# Designing a minibinder against a GP-PDE domain protein

The target is a GP-PDE domain-containing protein from the Terrabacteria group. Its binding site combines a helical stretch, where nonpolar side chains lie beside acidic ones, with neighboring loops rich in tyrosine.

Target sequence: MGTVLLSMFVSLDGFVNDPQGKVGALYPDPAVLMETAFMQDSIRDTGAVVMGRRAFDMGKPDDYVGQYEYQVPIFVLTHHPPAVAPKQDEHLTFTFVTGGIEDAVARAQAAAGDREVLVIGGANTAQQALEAGVIDEVEIGVAPLLLGSGTPLFGPLRHPVRLERLRATDIGDATLLRYRVIR

Starting minibinder, 93 residues: GMSLEEKIEELKKLFREYKKYFLTDEKKSKELAKKMYEIYKTMSEEEKKEFKRLSPKSKALAQLILIAAFIVKFPDKGFIVEQYAEEFLKLEL

Structure prediction before any mutation:
């Protein structure tokens, strides 16, 4: 089965949004992102996506098929599936998962085969996945920014979690760090 | 296929149209962004370097084409439109 990867951008002091809930300052220039090996590799290597309901709601339901860079099965964590099914095709399908993050990841792994499962935001989805121990690797884009407050990516841990560094590279003025979670 | 000069002229035309619609007609602006990106993607790495080197306006256009494509390709990142609106409006070709 493929690697389960959590991938998010964060401030140097660990927040995924500012106190007003804005995320824009955390992202590198989108033009840089569109042309990086990081983005090209992510698209090539991803076999399924797991996202929270708020991430799904940021797009319109029919904006994914044929447009979303990840034309693969998508698993959306939600307590309340939408009344109207989004557009789907042979490659991009939607599964609305009410059974929780472990169920969502297990189903995504089955769909992805040997390719990666990409777990994206928001912070709540990321924290649930980390707490459940279903994340194999974390990939963190560190913006050159101290926010001072906001929503932390990492909540309190019952025990320290050891990591093995796999890569450290640049994306524009951000630093991309990739770690394996040691269990 | 199209020469680099022909590609650049078509991109300029599409960008002028994109500016008319990107704040008022989401469907039309997405269509234009896709067209611009498809043309841009046909450029070799050497052609992309040449395009960006021609002028500061060409470099800005290349950047904004890619930002417009990002907005289409990542619907969950739609907030980028407001973040770059001033840059789209101020580029005159």
């Amino acid at each position: 089965m493929g690697t389960v990867l959590l991938s998010m951008f964060v401030s140097l002091d660990g927040f995924v949004n500012d106190p007003q809930g804005k995320v824009g300052a955390l992202y590198p220039d989108p033009a840089v992102l569109m042309e990086t090996a990081f983005m090209q590799d992510s698209i090539r290597d991803t076999g399924a996506v797991v996202m929270g309901r708020r991430a799904f709601d940021m797009g319109k339901p029919d904006d994914y098929v044929g447009q979303y860079e990840y034309q693969v099965p998508i698993f959306v964590l939600t307590h309340h599936p939408p009344a109207v099914a989004p557009k789907q095709d042979e490659h991009l399908t939607f599964t609305f998962v009410t059974g929780g993050i472990e169920d969502a990841v297990a189903r995504a792994q089955a769909a992805a085969g040997d390719r990666e499962v990409l777990v994206i935001g928001g912070a709540n989805t990321a924290q649930q996945a980390l707490e459940a121990g279903v994340i194999d690797e974390v990939e963190i884009g560190v913006a050159p920014l101290l926010l001072g407050s906001g929503t932390p990516l990492f909540g309190p841990l019952r025990h320290p979690v050891r990591l093995e560094r796999l890569r450290a590279t640049d994306i524009g003025d951000a630093t991309l760090l990739r770690y394996r979670v040691i269990r | 296929g199209m020469s680099l000069e022909e590609k650049i002229e078509e991109l300029k035309k599409l960008f002028r149209e994109y500016k008319k619609y990107f704040l008022t007609d989401e469907k039309k602006s997405k269509e234009l962004a896709k067209k611009m990106y498809e043309i841009y993607k046909t450029m070799s790495e050497e052609e992309k370097k040449e395009f960006k080197r021609l002028s500061p306006k060409s470099k800005a256009l290349a950047q904004l084409i890619l930002i417009a494509a990002f907005i289409v390709k990542f619907p969950d990142k739609g907030f980028i439109v407001e973040q770059y609106a001033e840059e789209f409006l101020k580029l005159e070709l």

None of these binders has been made or tested, so every structure and binding effect here is a prediction.

At the start, binder helix 4 lays L66, I67 and F70 across the target's P30–E35 stretch, while binder K48 and K52 form salt bridges with target E35. The loop after helix 4 reaches toward target Y27, M39 and the D63–E69 loop. Each variant is built on the parent sequence, meaning the best design so far.

1. If Q63H/D76F/K77Y were made, binding would probably be badly compromised. In helix 4, Q63 hydrogen-bonds to target D29, whereas H63 lies against target A25. In the loop, F76 replaces a loosely engaged aspartate and meets target G59, D63, Y64, Q67 and Y68, and position 77 trades target Y27 for E69. The binder sits differently, and no single change can be blamed.

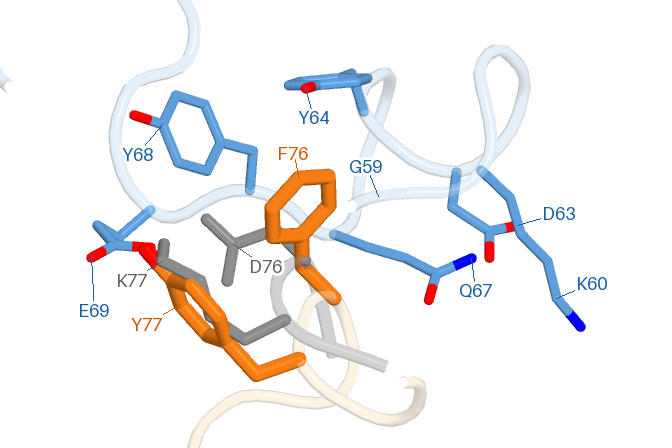
D76F/K77Y near target D63, Y64, Y68 and E69, with the old binder laid onto the new pose; old side chains are gray, new ones orange and target residues blue. Dashes in these pictures mark polar contacts in a single prediction; some don't hold up in repeat predictions, and the text doesn't count them.

2. Judged against the parent sequence, the Q63H/D76T/Y84K variant's predicted hold on the target is far looser. It replaces both the glutamine that bonds to target D29 and the helix 5 tyrosine that covers target P30. An aromatic ring generally suits proline better than lysine does, but the binder cannot be placed reliably, so the new contacts are unknown.

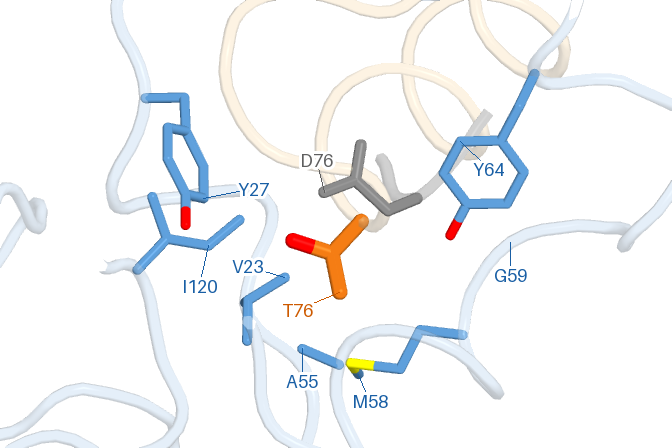
D76T with target Y27, A55, M58 and Y64.

3. Predicted affinity following D76F alone turns out much lower. The parent's aspartate only grazes a group of target residues that includes A55, M58, Y64 and Y68. With phenylalanine, no dependable binding arrangement emerges. The loop may be unable to accommodate a large ring in this sequence.

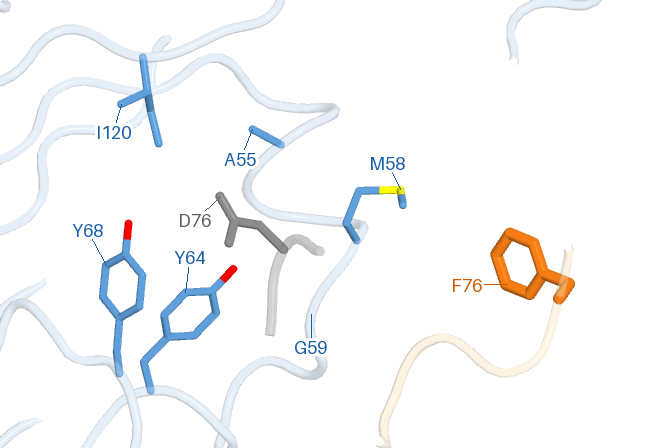
D76F laid onto the earlier design's pose, near target A55, M58, Y64 and Y68.

4. If Y37F/L66F/D76F were made, binding would probably suffer severely. Y37 in helix 2 and L66 in helix 4 both rest against target M34 in the parent, and where their replacements sit is uncertain. Since D76F is damaging by itself, this variant says little about the other two changes.

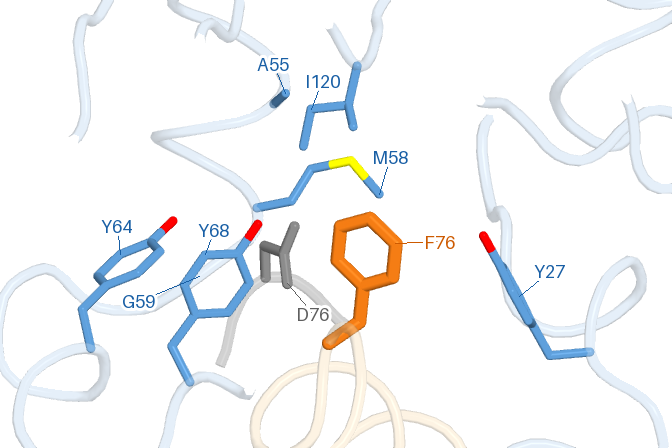
D76F with target Y27, M58, Y64 and Y68.

5. Compared with the parent sequence, the Q63V variant's modelled hold is looser. Valine has no side-chain group to keep the hydrogen bond to target D29, and it scarcely reaches target A31. Other contacts go too, including binder K73's salt bridge with target E69. This suggests that position 63 benefits from a longer, polar side chain.

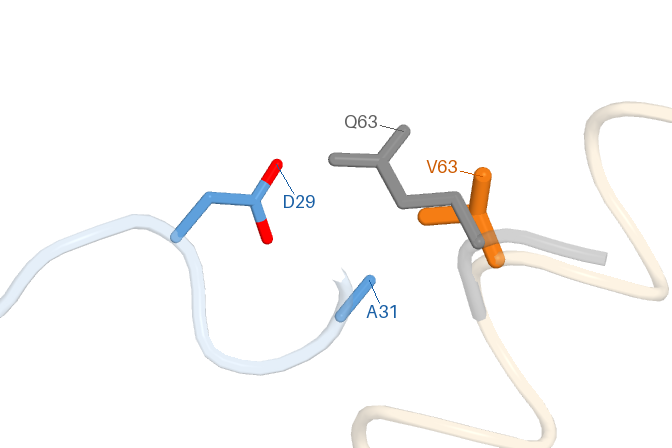
Q63V beside target D29 and A31.

6. Computed affinity following F74I turns out far lower. F74, just past helix 4, lies against target M39 and E69, and with isoleucine the binder has no well-defined placement. Both side chains are nonpolar, so the ring's reach or flat shape probably matters.

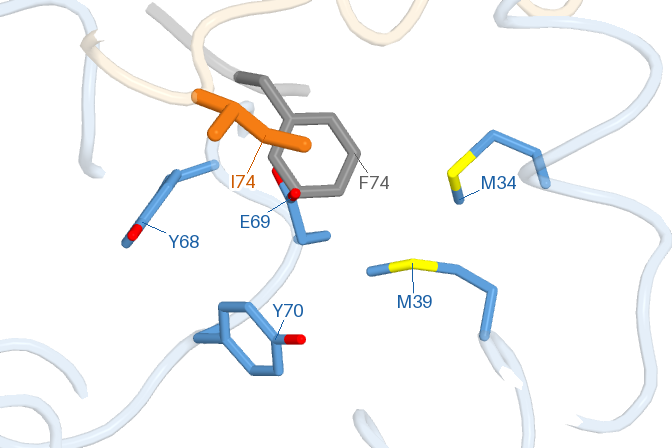
F74I with target M34, M39, Y68 and E69.

7. If A69W were made, binding would probably be about the same. Despite its size, tryptophan at this helix 4 position only brushes target M34, as alanine does. Binder K73 and D76 gain hydrogen bonds to target Q67 and Y68, while binder Y37 and L66 lose contact with target M34. These shifts may cancel, and the change is not kept.

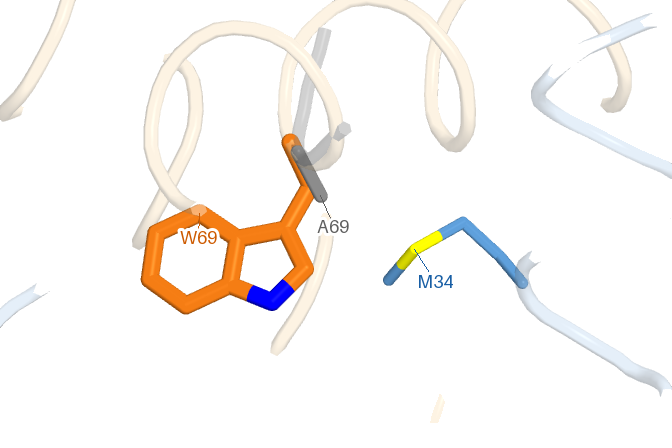
A69W beside target M34.

8. Judged against the parent sequence, the K30R variant's predicted grip is looser. Lysine and arginine both form a salt bridge from helix 2 to target D63, and binder F79 even gains contact with target M58. The contacts do not explain the decline.

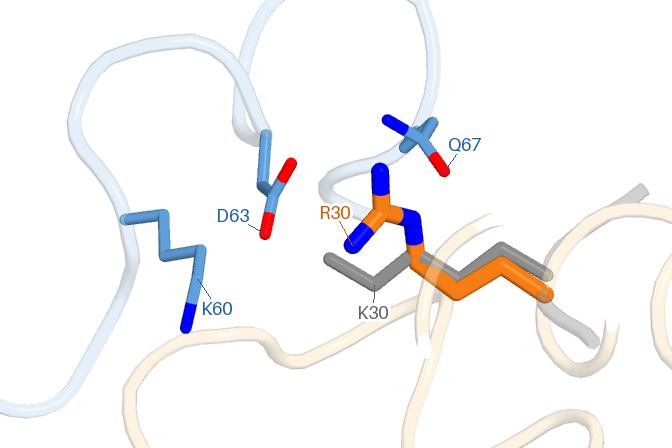
K30R with target K60, D63 and Q67.

9. Expected affinity following F70I/F74L/D76H is much lower. In the parent, F70 covers target P30, L33 and M34, with F74 nearby on target M39. The variant lacks both rings and cannot be positioned with confidence. Lost aromatic packing is a plausible cause, though D76H may contribute.

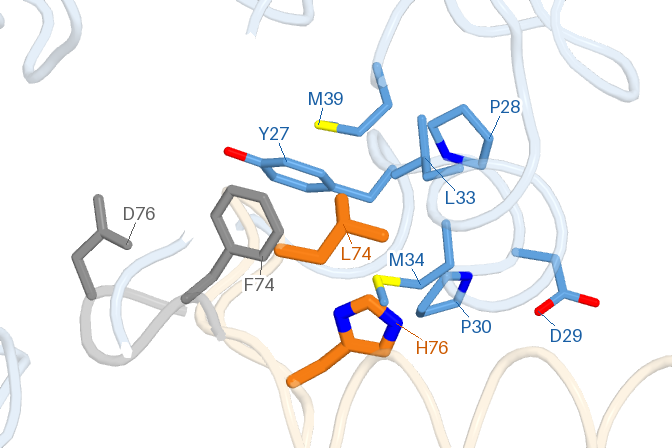
F74L/D76H laid onto the earlier design's pose, with target Y27, P30, L33, M34 and M39.

10. If I80T were made, binding would probably improve. I80, in the binder's loop, touches target P30, while the smaller, polar threonine has no steady target contact. Binder D76 now rests against target Y68 and hydrogen-bonds to it, although binder I67, F79 and Q83 give up some contacts. The benefit may be indirect, with the loop settling differently once isoleucine is gone. I80T joins the parent sequence.

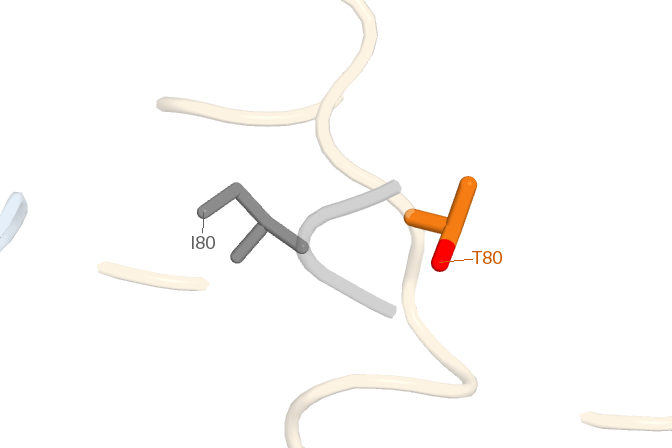
I80T, with the old binder laid onto the new pose and no target residue close enough to draw.

11. Judged against this new parent sequence, the Q63H/D76F/K77Y variant's predicted hold is firmer. H63 hydrogen-bonds to target D29, where the parent's glutamine only touches target A31. F76 gives up the aspartate's hydrogen bond but lies against target D63, Y64, Q67 and Y68. Y77 loses the lysine's hydrogen bond to target Y27, stays against that ring, and extends to target L33, M39 and E69. The binder shifts, and helix 2 loses its salt bridges to target K60 and D63. These are the same changes as in variant 1, so their value depends on I80T, perhaps because threonine lets the loop seat the new rings. All three are carried forward, with the credit shared.

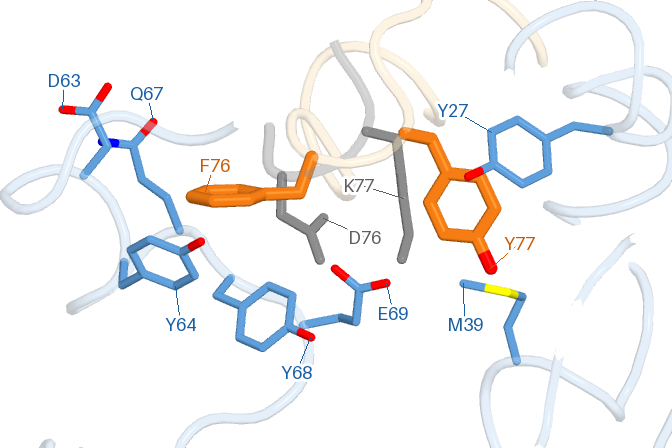
D76F/K77Y with target Y27, M39, Y64, Y68 and E69, the old binder laid onto the new pose.

12. Modelled affinity following H63F/L66Q/F76A turns out far lower. The changes remove the hydrogen-bonding partner of target D29, put a polar group where leucine meets target A31, M34 and E35, and strip away the ring beside target Y64 and Y68. Any of these could hurt, and there is no trustworthy structure to tell them apart.

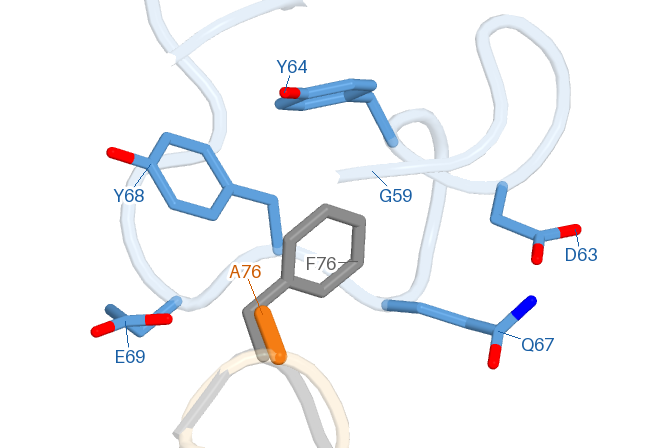
F76A laid onto the earlier design's pose, near target D63, Y64, Q67 and Y68.

13. If F76H were made, binding would probably be compromised. Where phenylalanine lies along the target's D63–Y68 segment, histidine reaches toward target M51, M58 and I120, hydrogen-bonding to target Y64, Y68 and the A55 backbone. Binder A69 loses contact with target M34, and binder Y77 with target M39. The new bonds may not repay the cost of taking a polar ring out of water.

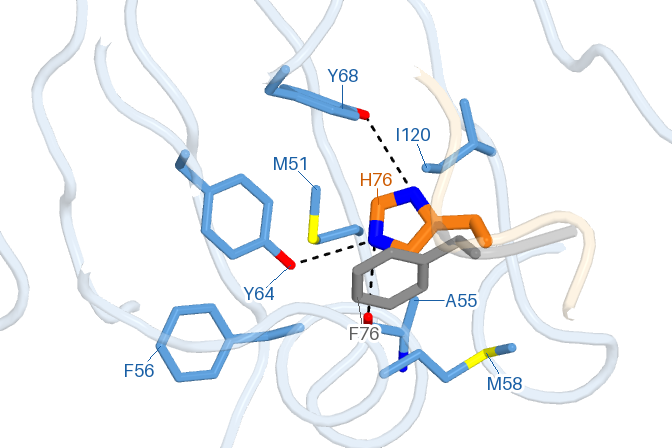
F76H with target M51, A55, M58, Y64 and Y68, the old binder laid onto the new pose.

14. Beside the parent sequence, the K73F variant's computed hold is neither clearly firmer nor looser. In this parent, K73 at the end of helix 4 no longer pairs with target E69 and simply leans on target M34. Phenylalanine does the same, suggesting that the charge matters little here. The parent keeps lysine.

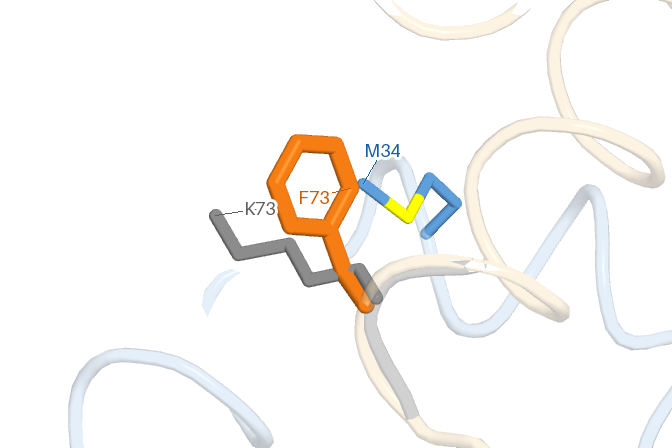
K73F beside target M34.

15. Predicted affinity following F76E turns out lower. Glutamate hydrogen-bonds to target Y68 and touches target I120, but gives up the ring's contacts with target D63, Y64 and Q67. Binder K30 regains its salt bridge, while binder F74 loses target I43. As with histidine, polar bonding seems a poor exchange for broad nonpolar contact in this parent.

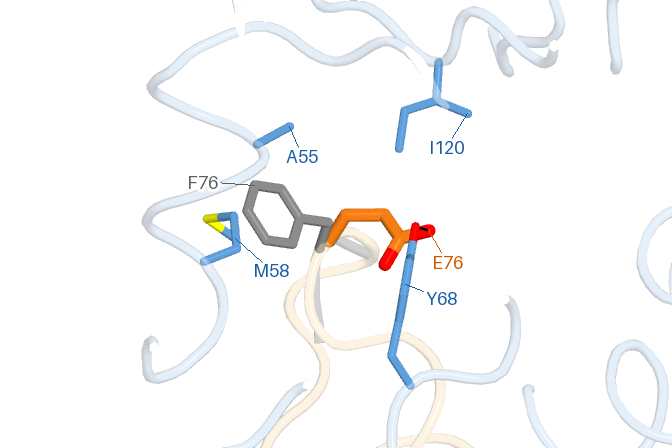
F76E with target A55, M58, Y68 and I120, the old binder laid onto the new pose.

16. If I67V were made, binding would probably be essentially untouched. Isoleucine in helix 4 meets target P30 and A31, and valine, one carbon smaller, keeps only P30. The contact with target A31 appears dispensable, perhaps because binder H63 and L66 also cover it. The parent keeps isoleucine.

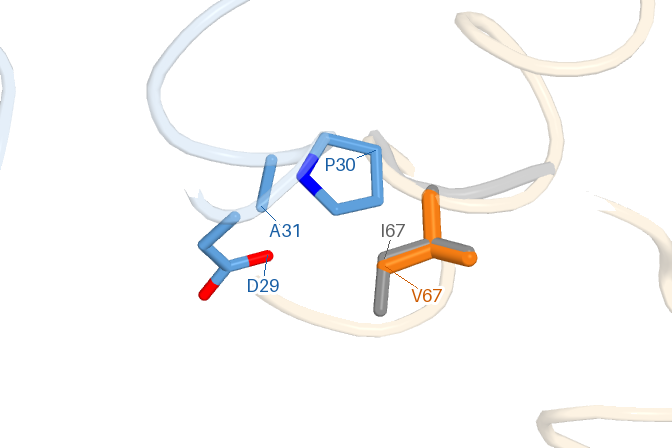
I67V with target D29, P30 and A31.

17. Judged against the parent sequence, the F74S variant's predicted hold is far looser. F74 nestles among target M34, M39, I43 and E69, whereas serine offers only a hydrogen bond to E69. Helix 2 recovers its salt bridges, but they do not appear to compensate. Together with F74I, this points to a need for a large ring at position 74.

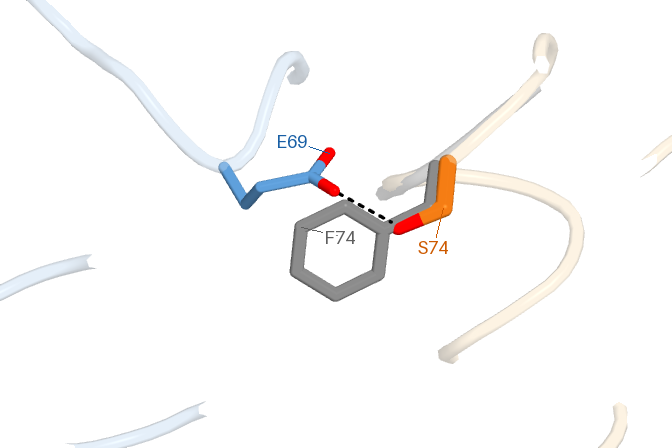
F74S beside target E69, with the old binder laid onto the new pose.

The best design overall is variant 11, which carries Q63H/D76F/K77Y/I80T. It is predicted to bind far better than the starting design, and its interface is modelled with confidence.

Final sequence: GMSLEEKIEELKKLFREYKKYFLTDEKKSKELAKKMYEIYKTMSEEEKKEFKRLSPKSKALAHLILIAAFIVKFPFYGFTVEQYAEEFLKLEL

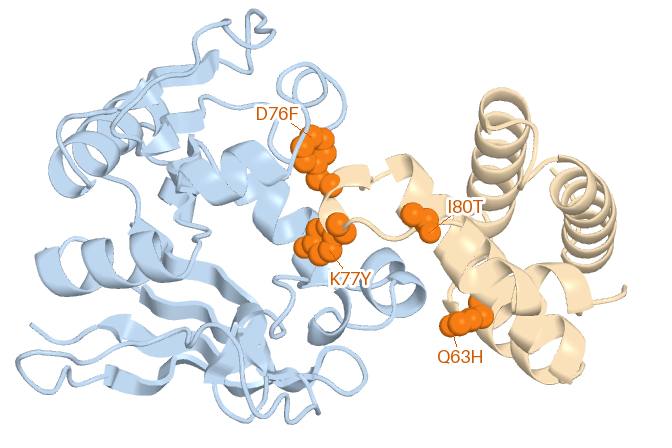
The whole final complex, with the target pale blue, the binder pale orange and the side chains changed by Q63H/D76F/K77Y/I80T as orange spheres.

For this target, the predictions favor broad nonpolar coverage with polar partners around it. Binder L66, I67 and F70 cover the target's P30–M34 stretch, supported by binder Y37, F79 and Y84. In the binder's loop, the best design has aromatic rings at 74 against target M34, M39 and I43, at 76 against target Y64 and Y68, and at 77 against target Y27 and L33. Position 63 appears to need a side chain that can hydrogen-bond to target D29. Binder Y40, K48 and K52 pair with target E35, though no variant tests them.

The predictions argue against replacing F74 with a smaller side chain, putting valine at 63, or exchanging a well-seated F76 for a polar residue, even one that adds hydrogen bonds. Positions 67, 69 and 73 tolerate the changes tried. Above all, the favored changes depend on their surroundings: H63, F76 and Y77 together improve predicted binding with a small, polar threonine at binder position 80, and sharply weaken it with isoleucine there.